# Nanobody mutants against the KLHL24a BTB domain

The target was the BTB domain of Kelch-like protein 24a from Danio rerio.

Target sequence: TDVIISVQGREFPCHRAVLSACSSYFRAMFCNDHRESREMVVEINGIQADAMDTFLQYVYTGRACITT

Starting nanobody, numbered sequentially rather than by an antibody scheme: DVQLVESGGGLVQPGGSLRLSCAASGFTFSDYNMGWFRQAPGKEREFIGAIGSDFGVVYYAVSEKGRFTISRDNSKNTLYLQMNSLRPEDTAVYYCAAQSAGYGGWSRESYYGYWGQGTLVTVSS

The predicted pose of the binder on its target:
Amino acid sequence: TDVIISVQGREFPCHRAVLSACSSYFRAMFCNDHRESREMVVEINGIQADAMDTFLQYVYTGRACITT
Amino acid sequence: DVQLVESGGGLVQPGGSLRLSCAASGFTFSDYNMGWFRQAPGKEREFIGAIGSDFGVVYYAVSEKGRFTISRDNSKNTLYLQMNSLRPEDTAVYYCAAQSAGYGGWSRESYYGYWGQGTLVTVSS
């Protein structure tokens, strides 16, 4: 993993490239930053940790990307 | 006129805490992503983190055990940087910066069009 997504204090180790491929929001955020070697932390407020968990399960188990 | 004015810098002992503020004017604050950068003597300016205009997202390039917290208060047009457990290595001029929402990338100074003049933080025993 190369990024930690933090929601309501829960941490989700992820890959910037995977998030960028499945979400235009993360793609915009990580534009040109997906090659950064330092681990980075993204804290997301205003959503529930269970909602993030559900999104990541879809992304990482090979289900279709969630669209907004 | 767009203005960003940092405040709250000063001398603090190692292990101490400091809260920096950045007062913004001349644009609709809630439409902008805001960033913090710092420049230590003789060093390149480095990205600390950014906070988005949407969704309440905070992106940290420097994740030293959560010592720094970025927040914003859109009702006061103010960006904050809370720094805890300060070390002498944190001595630097701290800058706030702004880019319009929807701009690609957050982590490089070239992505930001508006800059403050900086506030000096000195961490010394």
């Amino acid at each position: 993993t190369d990024v930690i997504i933090s929601v309501q204090g829960r941490e989700f180790p992820c890959h910037r490239a995977v998030l960028s491929a499945c979400s235009s929001y993360f793609r915009a955020m990580f534009c040109n930053d997906h090659r950064e070697s330092r681990e980075m932390v993204v804290e997301i407020n205003g959503i529930q940790a269970d909602a993030m968990d559900t999104f990541l399960q879809y992304v990482y188990t090979g289900r279709a990307c969630i669209t907004t | 006129d767009v203005q960003l004015v940092e405040s709250g810098g000063g001398l603090v002992q190692p292990g101490g805490s400091l809260r920096l503020s950045c007062a913004a004017s001349g644009f609709t604050f809630s439409d902008y992503n805001m960033g913090w950068f710092r420049q230590a003597p003789g060093k390149e300016r480095e990205f600390i983190g950014a906070i988005g205009s949407d969704f309440g997202v905070v992106y940290y390039a420097v994740s030293e055990k959560g010592r720094f917290t970025i927040s914003r208060d859109n009702s006061k047009n103010t960006l904050y940087l809370q720094m805890n457990s300060l070390r002498p290595e944190d001595t630097a001029v701290y800058y706030c910066a702004a880019q319009s929402a929807g701009y690609g990338g957050w982590s490089r100074e070239s992505y930001y069009g508006y800059w403050g003049q900086g506030t000096l933080v000195t961490v010394s025993s």

All structures and binding effects described here were predicted by computation, and none was measured.

## Mutant 1: Y59→I and S107→D

In the starting binder, Y59 of CDR2 lay against target M29, F30, M40 and V42. Both it and S107 of CDR3 hydrogen-bonded to target D33. Here Y59→I and S107→D were examined together. Predicted binding was enhanced, and the mutant became the template, the design on which further mutations were made.

I59 kept the hydrophobic contacts except F30, and D107 rested on target M40. Neither bonded to D33. Binder V62 reached target E39 and M40, and binder G105 gained a backbone hydrogen bond with target M29, suggesting a better-seated interface. This comparison alone could not assign credit.

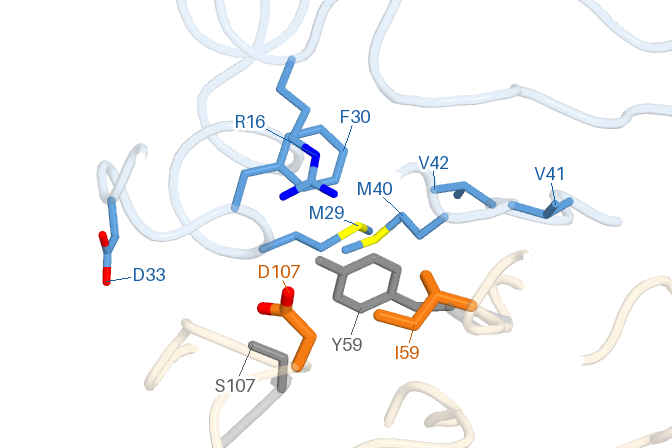
Y59→I and S107→D near target M29, F30, D33, M40 and V42, with old side chains gray, new ones orange and target residues blue. The close-ups each come from a single predicted structure, whose polar contacts are dashed; only those that persist from model to model count as bonds in the text.

## Mutant 2: G105→V

G105 in CDR3 made backbone hydrogen bonds with target A28 and M29. Introduced into the template, G105→V was a setback for predicted binding and was dropped.

The complex could not be modelled reliably. A branched side chain probably fitted poorly where the two backbones came so close.

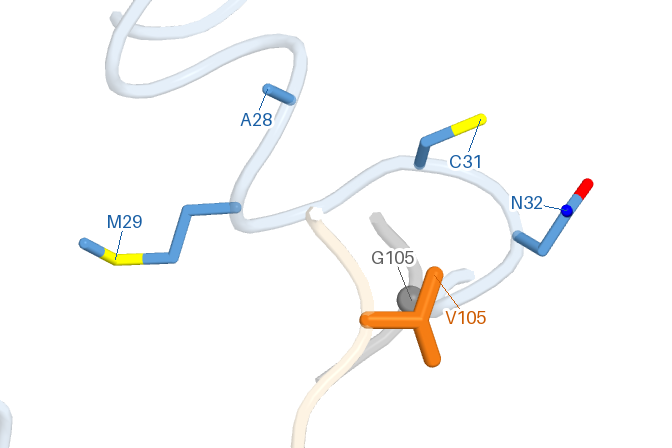
G105→V beside target A28, M29, C31 and N32.

## Mutant 3: I59→Y

Binder I59 touched target M29, M40 and V42. By prediction, the reversion I59→Y left affinity higher, and this mutant became the template.

Tyrosine recovered target F30, while framework F47 and A61 met target M40. The ring probably filled this hydrophobic patch better than isoleucine. The template now differed from the start only by S107→D, which isolated that mutation as favorable. Its contacts did not explain why, since D107 had left M40 and sat near the like-charged target E36.

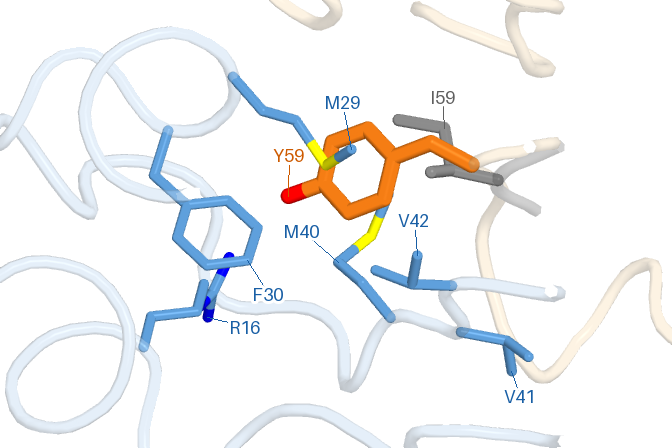
I59→Y among target M29, F30, M40 and V42.

## Mutant 4: Y59→W and G104→Y

Binder Y59 covered target M29, F30, M40 and V42, while G104 in CDR3 only grazed target A28 and M29. The predicted consequence of Y59→W with G104→Y was greatly weakened binding, so the template stood.

No dependable binding geometry emerged. Both mutations added bulk near M29, and either could have crowded it.

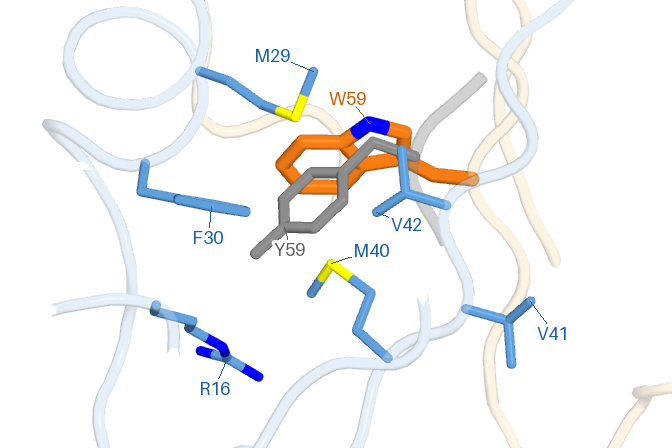
Y59→W with target M29, F30, M40 and V42.

## Mutant 5: G56→K and R108→Y

G56 in CDR2 paired with the backbone of target N45. R108 in CDR3 formed a salt bridge with target D33, close to the positive target R35. Under G56→K and R108→Y, predicted binding was worse, and neither was kept.

K56 held the pairing and added a hydrogen bond to N45, while Y108 leaned on target D33 and H34. Losing the salt bridge may have outweighed these gains, although the lysine could also have been responsible.

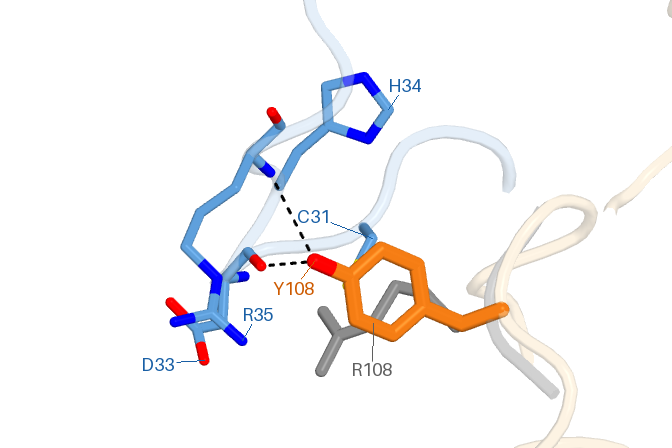
R108→Y near target C31, D33, H34 and R35.

## Mutant 6: V58→T and W106→Y

V58 in CDR2 paired with the backbone of E43 on a target strand. W106 in CDR3 lay against Y25 and M29 in a helical part of the target and bonded to the M29 backbone. When V58→T and W106→Y were examined, predicted binding was greatly diminished, and the template was retained.

The binder could not be placed with confidence. Threonine is more polar than valine and tyrosine offers less hydrophobic surface than tryptophan, so either may have loosened the fit.

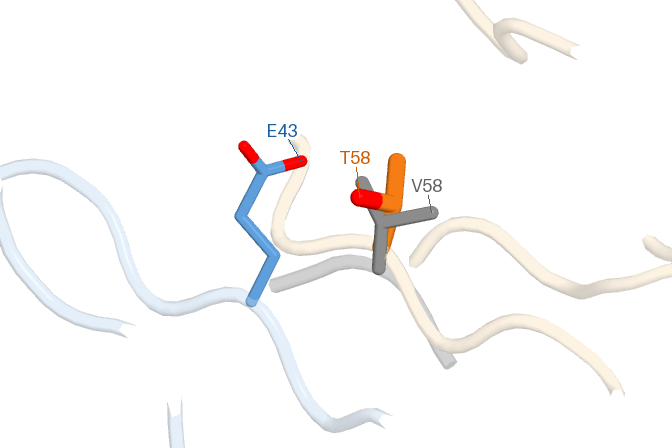
V58→T beside target E43, with the mutant laid onto the template's pose.

## Mutant 7: Y59→F and D107→E

Binder Y59 occupied the patch around target F30, and binder D107 lay near target E36. Introduced together, Y59→F and D107→E were a large setback for predicted binding and were discarded.

There was no reliable pose to interpret. Both mutations were conservative, but removing the hydroxyl, lengthening the acid near E36, or both, appeared poorly tolerated.

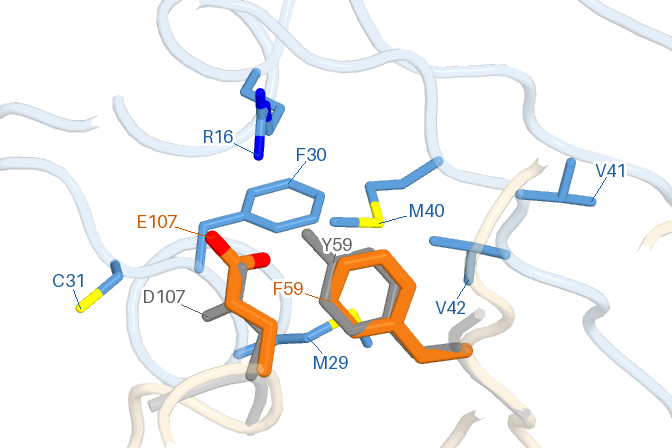
Y59→F and D107→E with target M29, F30, C31, M40 and V42.

## Mutant 8: G56→V and V58→R

Binder G56 and V58 made backbone hydrogen bonds with target N45 and E43, respectively. G56→V with V58→R left computed affinity far lower, and the template was unchanged.

The modelling gave no trustworthy complex. Branching at 56 or a long charged side chain at 58 may have disturbed the alignment of CDR2 along the target strand.

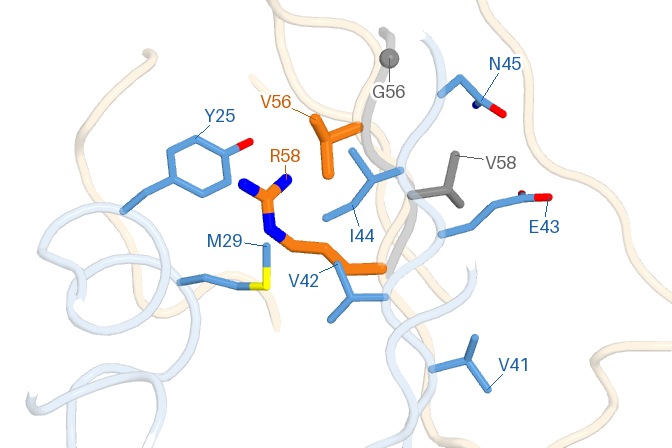
G56→V and V58→R laid onto the template's pose, near target Y25, M29 and V41 through N45.

## Mutant 9: W106→Y and R108→S

Binder W106 rested on target Y25 and M29, and binder R108 formed an ion pair with target D33. The modelled consequence of W106→Y and R108→S was much weaker binding. Neither was carried forward.

Y106 still touched M29 but lost Y25 and the M29 backbone bond, and S108 merely brushed target H34. CDR3 made new hydrogen bonds to target C31 and D33, but binder G105 released target A28, and binder D107 approached the like-charged D33. The loop seemed to have settled less favorably.

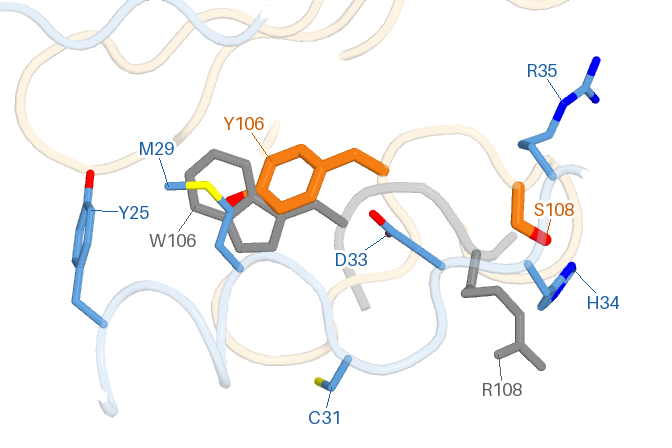
W106→Y and R108→S with target Y25, M29, D33, H34 and R35.

## Mutant 10: G56→H and V58→H

Binder G56 and V58 held target N45 and E43 through main-chain hydrogen bonds. Under G56→H and V58→H, binding was predicted to be far worse, so the template stayed.

The binder's position was uncertain. Such bonds need no particular side chain, so the rings may have acted indirectly, through crowding or a changed loop shape.

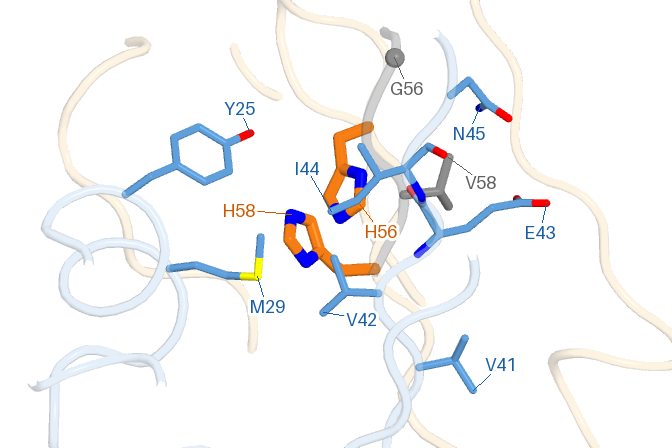
G56→H and V58→H laid onto the template's pose, beside target Y25, M29 and V41 through N45.

## Mutant 11: V58→I and W106→F

Binder V58 paired with target E43, while binder W106 covered target Y25 and M29. Here V58→I and W106→F were examined. Expected binding was sharply diminished, and both were dropped.

No credible pose was obtained, although both side chains remained hydrophobic. Phenylalanine may have been too small to replace the indole, but an effect of isoleucine could not be excluded.

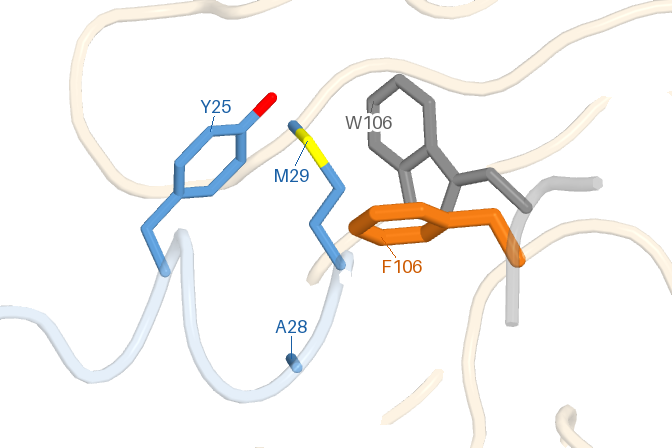
W106→F near target Y25, A28 and M29.

## Mutant 12: F55→G and G56→N

F55 in CDR2 had no lasting contact with the target, and its neighbor G56 bonded to the backbone of target N45. Introduced into this binder, F55→G and G56→N were an improvement for predicted binding, and the mutant became the template.

G55 lightly touched N45, and N56 kept the backbone bond. These small differences did not explain the gain. Removing an unused ring or shifting the glycine may have eased the CDR2 turn, but the two mutations were not separated.

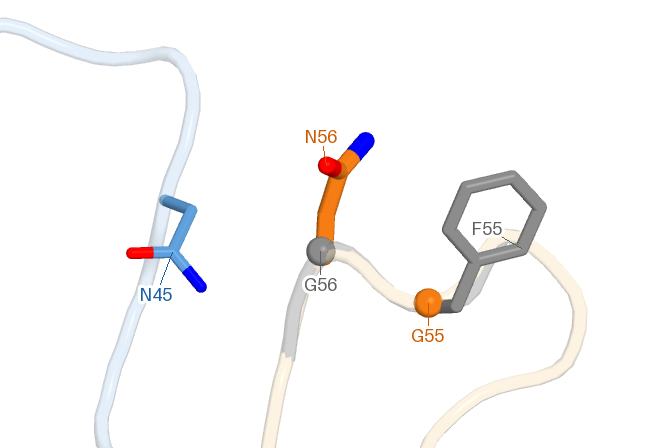
F55→G and G56→N beside target N45.

## Mutant 13: N56→G and W106→L

Binder N56 paired with target N45, and binder W106 still lay on target Y25 and M29. N56→G with W106→L left predicted affinity far lower, and the template was kept.

G56 preserved the pairing, but L106 made no consistent contact. Binder V57 moved from target Y25 and I44 to M29, and the salt bridge between framework E46 and target R38 disappeared. The missing tryptophan seemed the likelier cause, though it was not isolated.

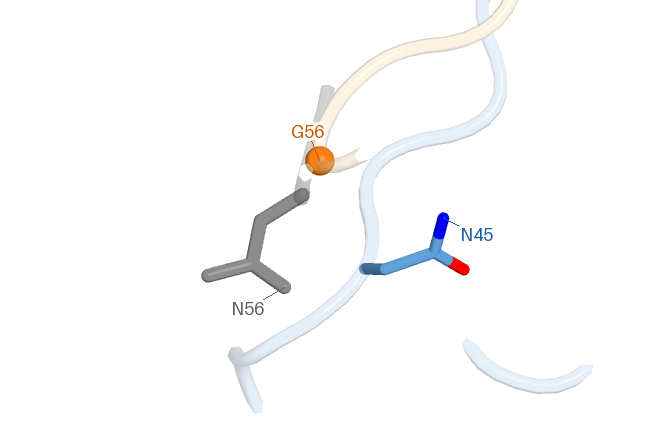
N56→G next to target N45.

## Mutant 14: W106→Y and R108→S

In this template, binder R108 rested against target H34, while binder W106 held target Y25 and M29. The predicted consequence of repeating W106→Y and R108→S here was greatly weakened binding. The pair was again set aside.

Y106 only skimmed M29, and S108 had no stable partner. Framework E46 and F47 lost their interactions with target R38, and binder V57 left target Y25. As in mutant 9, the damage appeared to spread beyond CDR3.

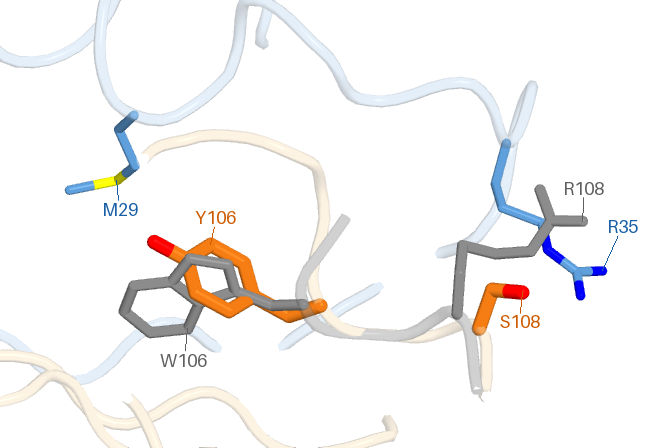
W106→Y and R108→S near target M29 and R35, with the template laid onto the mutant's pose.

## Mutant 15: G55→L and N56→L

Binder G55 grazed target N45, and binder N56 bonded to its backbone. Under G55→L and N56→L, computed binding was far worse, and neither was adopted.

Both contacts survived, and L56 added a hydrogen bond to N45. Further away, framework E46 and A61 lost target R38, and binder K65 replaced Y60 against target V41. Leucines may have suited the turn poorly and shifted the framework.

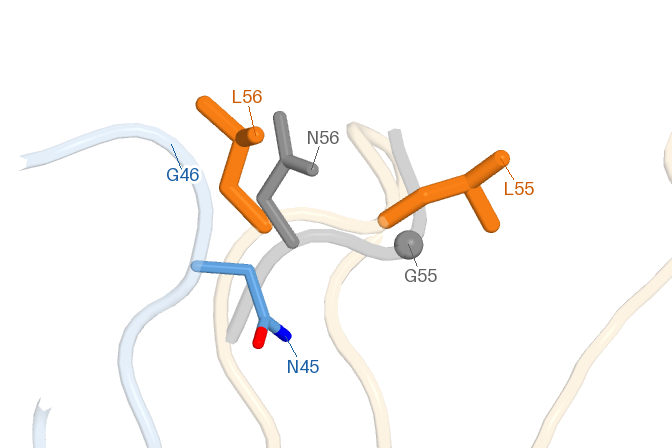
G55→L and N56→L beside target N45 and G46.

## Mutant 16: N56→D and R108→S

Binder N56 paired with target N45, and binder R108 lay against target H34. When N56→D and R108→S were examined, predicted binding was greatly diminished. The template remained.

D56 kept the pairing and gained a hydrogen bond to N45, S108 lost H34, and binder D107 moved away from target E36. These changes hardly accounted for so large a drop. Both mutations made the binder more negative, which may have been unfavorable against a site rich in acidic residues.

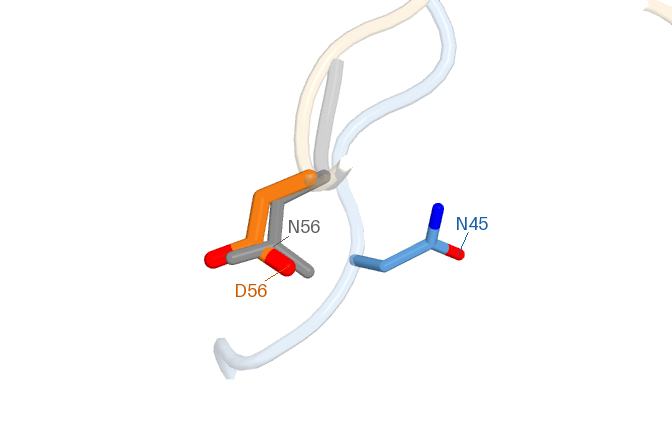
N56→D with target N45.

## Mutant 17: V58→K and Y59→M

Binder V58 bonded to the backbone of target E43, and binder Y59 sat among target M29, F30, M40 and V42. Introduced into the template, V58→K and Y59→M were a setback for modelled binding and were not retained.

Both new residues kept the same partners, but framework Y60 and V62 lost target V41, and framework A61 lost target R38. New contacts from binder K65 to V41 and binder D107 to M40 apparently did not compensate. Flexible side chains may have held CDR2 less firmly.

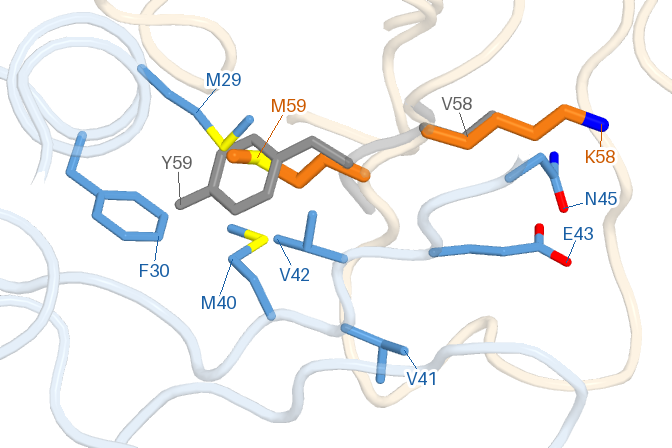
V58→K and Y59→M with target M29, F30, M40, V42 and E43.

## Mutant 18: N56→Y and G105→M

Binder N56 made a backbone bond with target N45, as binder G105 did with target A28 and M29. N56→Y with G105→M left expected affinity much lower, and the template stood.

Y56 added a hydrogen bond to N45. M105 touched target C31 and kept the A28 bond but lost the one to M29, while framework E46 and A61 released target R38. Together with mutant 2, this suggested little room for a side chain at 105, although Y56 may have contributed.

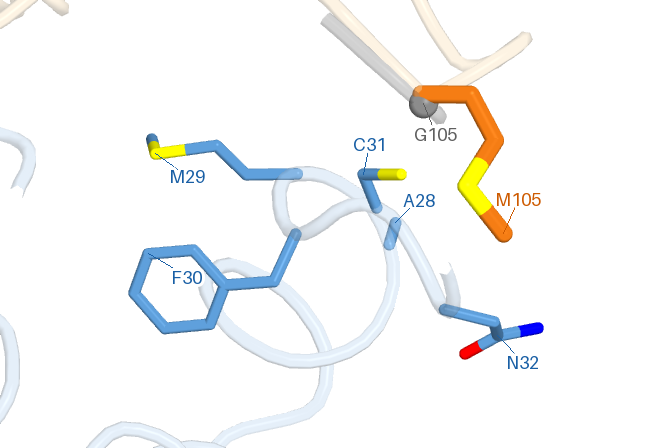
G105→M among target A28, M29, F30, C31 and N32.

## Mutant 19: W106→Y and D107→S

Binder W106 engaged target Y25 and M29, and binder D107 sat near target E36. The computed consequence of W106→Y and D107→S was far weaker binding, and both were rejected.

S107 regained the starting hydrogen bond to target D33, but Y106 made only glancing contact with M29 and D33. Binder F47, Y59 and Y60 lost their packing against target M40, F30 and V41, respectively. Both mutations plausibly hurt, since one shrank the aromatic contact and the other undid a favorable substitution.

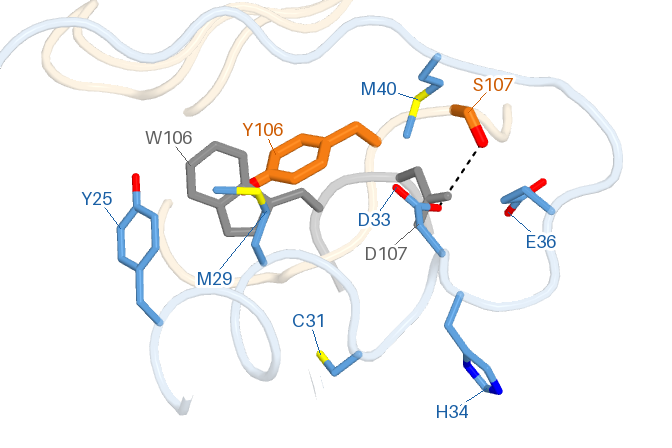
W106→Y and D107→S near target Y25, M29, D33, E36 and M40.

## The design with F55→G, G56→N and S107→D

Mutant 12 was the best of the series and was predicted to bind far better than the start. Its interface was modelled with moderate confidence.

Final sequence: DVQLVESGGGLVQPGGSLRLSCAASGFTFSDYNMGWFRQAPGKEREFIGAIGSDGNVVYYAVSEKGRFTISRDNSKNTLYLQMNSLRPEDTAVYYCAAQSAGYGGWDRESYYGYWGQGTLVTVSS

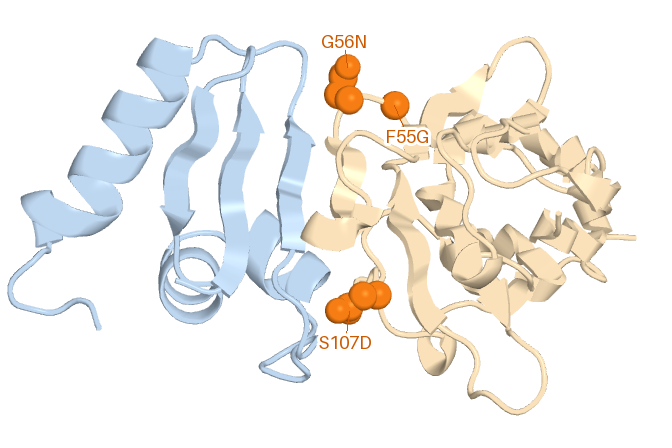
The whole final complex, with the target pale blue, the binder pale orange and the changes F55→G, G56→N and S107→D as orange spheres.

## What the predictions favored

The predictions favored a binder that ran along the target strand, with N56, V58, Y60 and V62 making backbone hydrogen bonds to target N45, E43, V41 and E39. Hydrophobic side chains accompanied this pairing, with binder V57 against target Y25 and I44, and Y59 against target M29, F30, M40 and V42. Tyrosine at 59 outranked isoleucine directly, while tryptophan, phenylalanine and methionine lost in double mutants, as did every replacement of V58.

In CDR3, the preferred residues were glycine at 105, for a close backbone approach to target A28 and M29, and tryptophan at 106, spanning target Y25 and M29. Every mutant lacking W106 fared far worse, though each carried a second mutation. Aspartate outranked serine at 107 despite the nearby target E36, and no mutant that replaced R108 improved.

The framework also took part, with E46 and K65 forming salt bridges to target R38 and E11, and F47 lying against target M40. Framework contacts often vanished after loop mutations, so intact local contacts were no assurance of a good result.

The predictions argued against bulk at binder position 105, smaller side chains at 106, and leucines in place of the glycine and asparagine at 55 and 56. They also gave no support to pursuing an extra hydrogen bond from position 56 to target N45, since every mutant that gained one ranked below its template.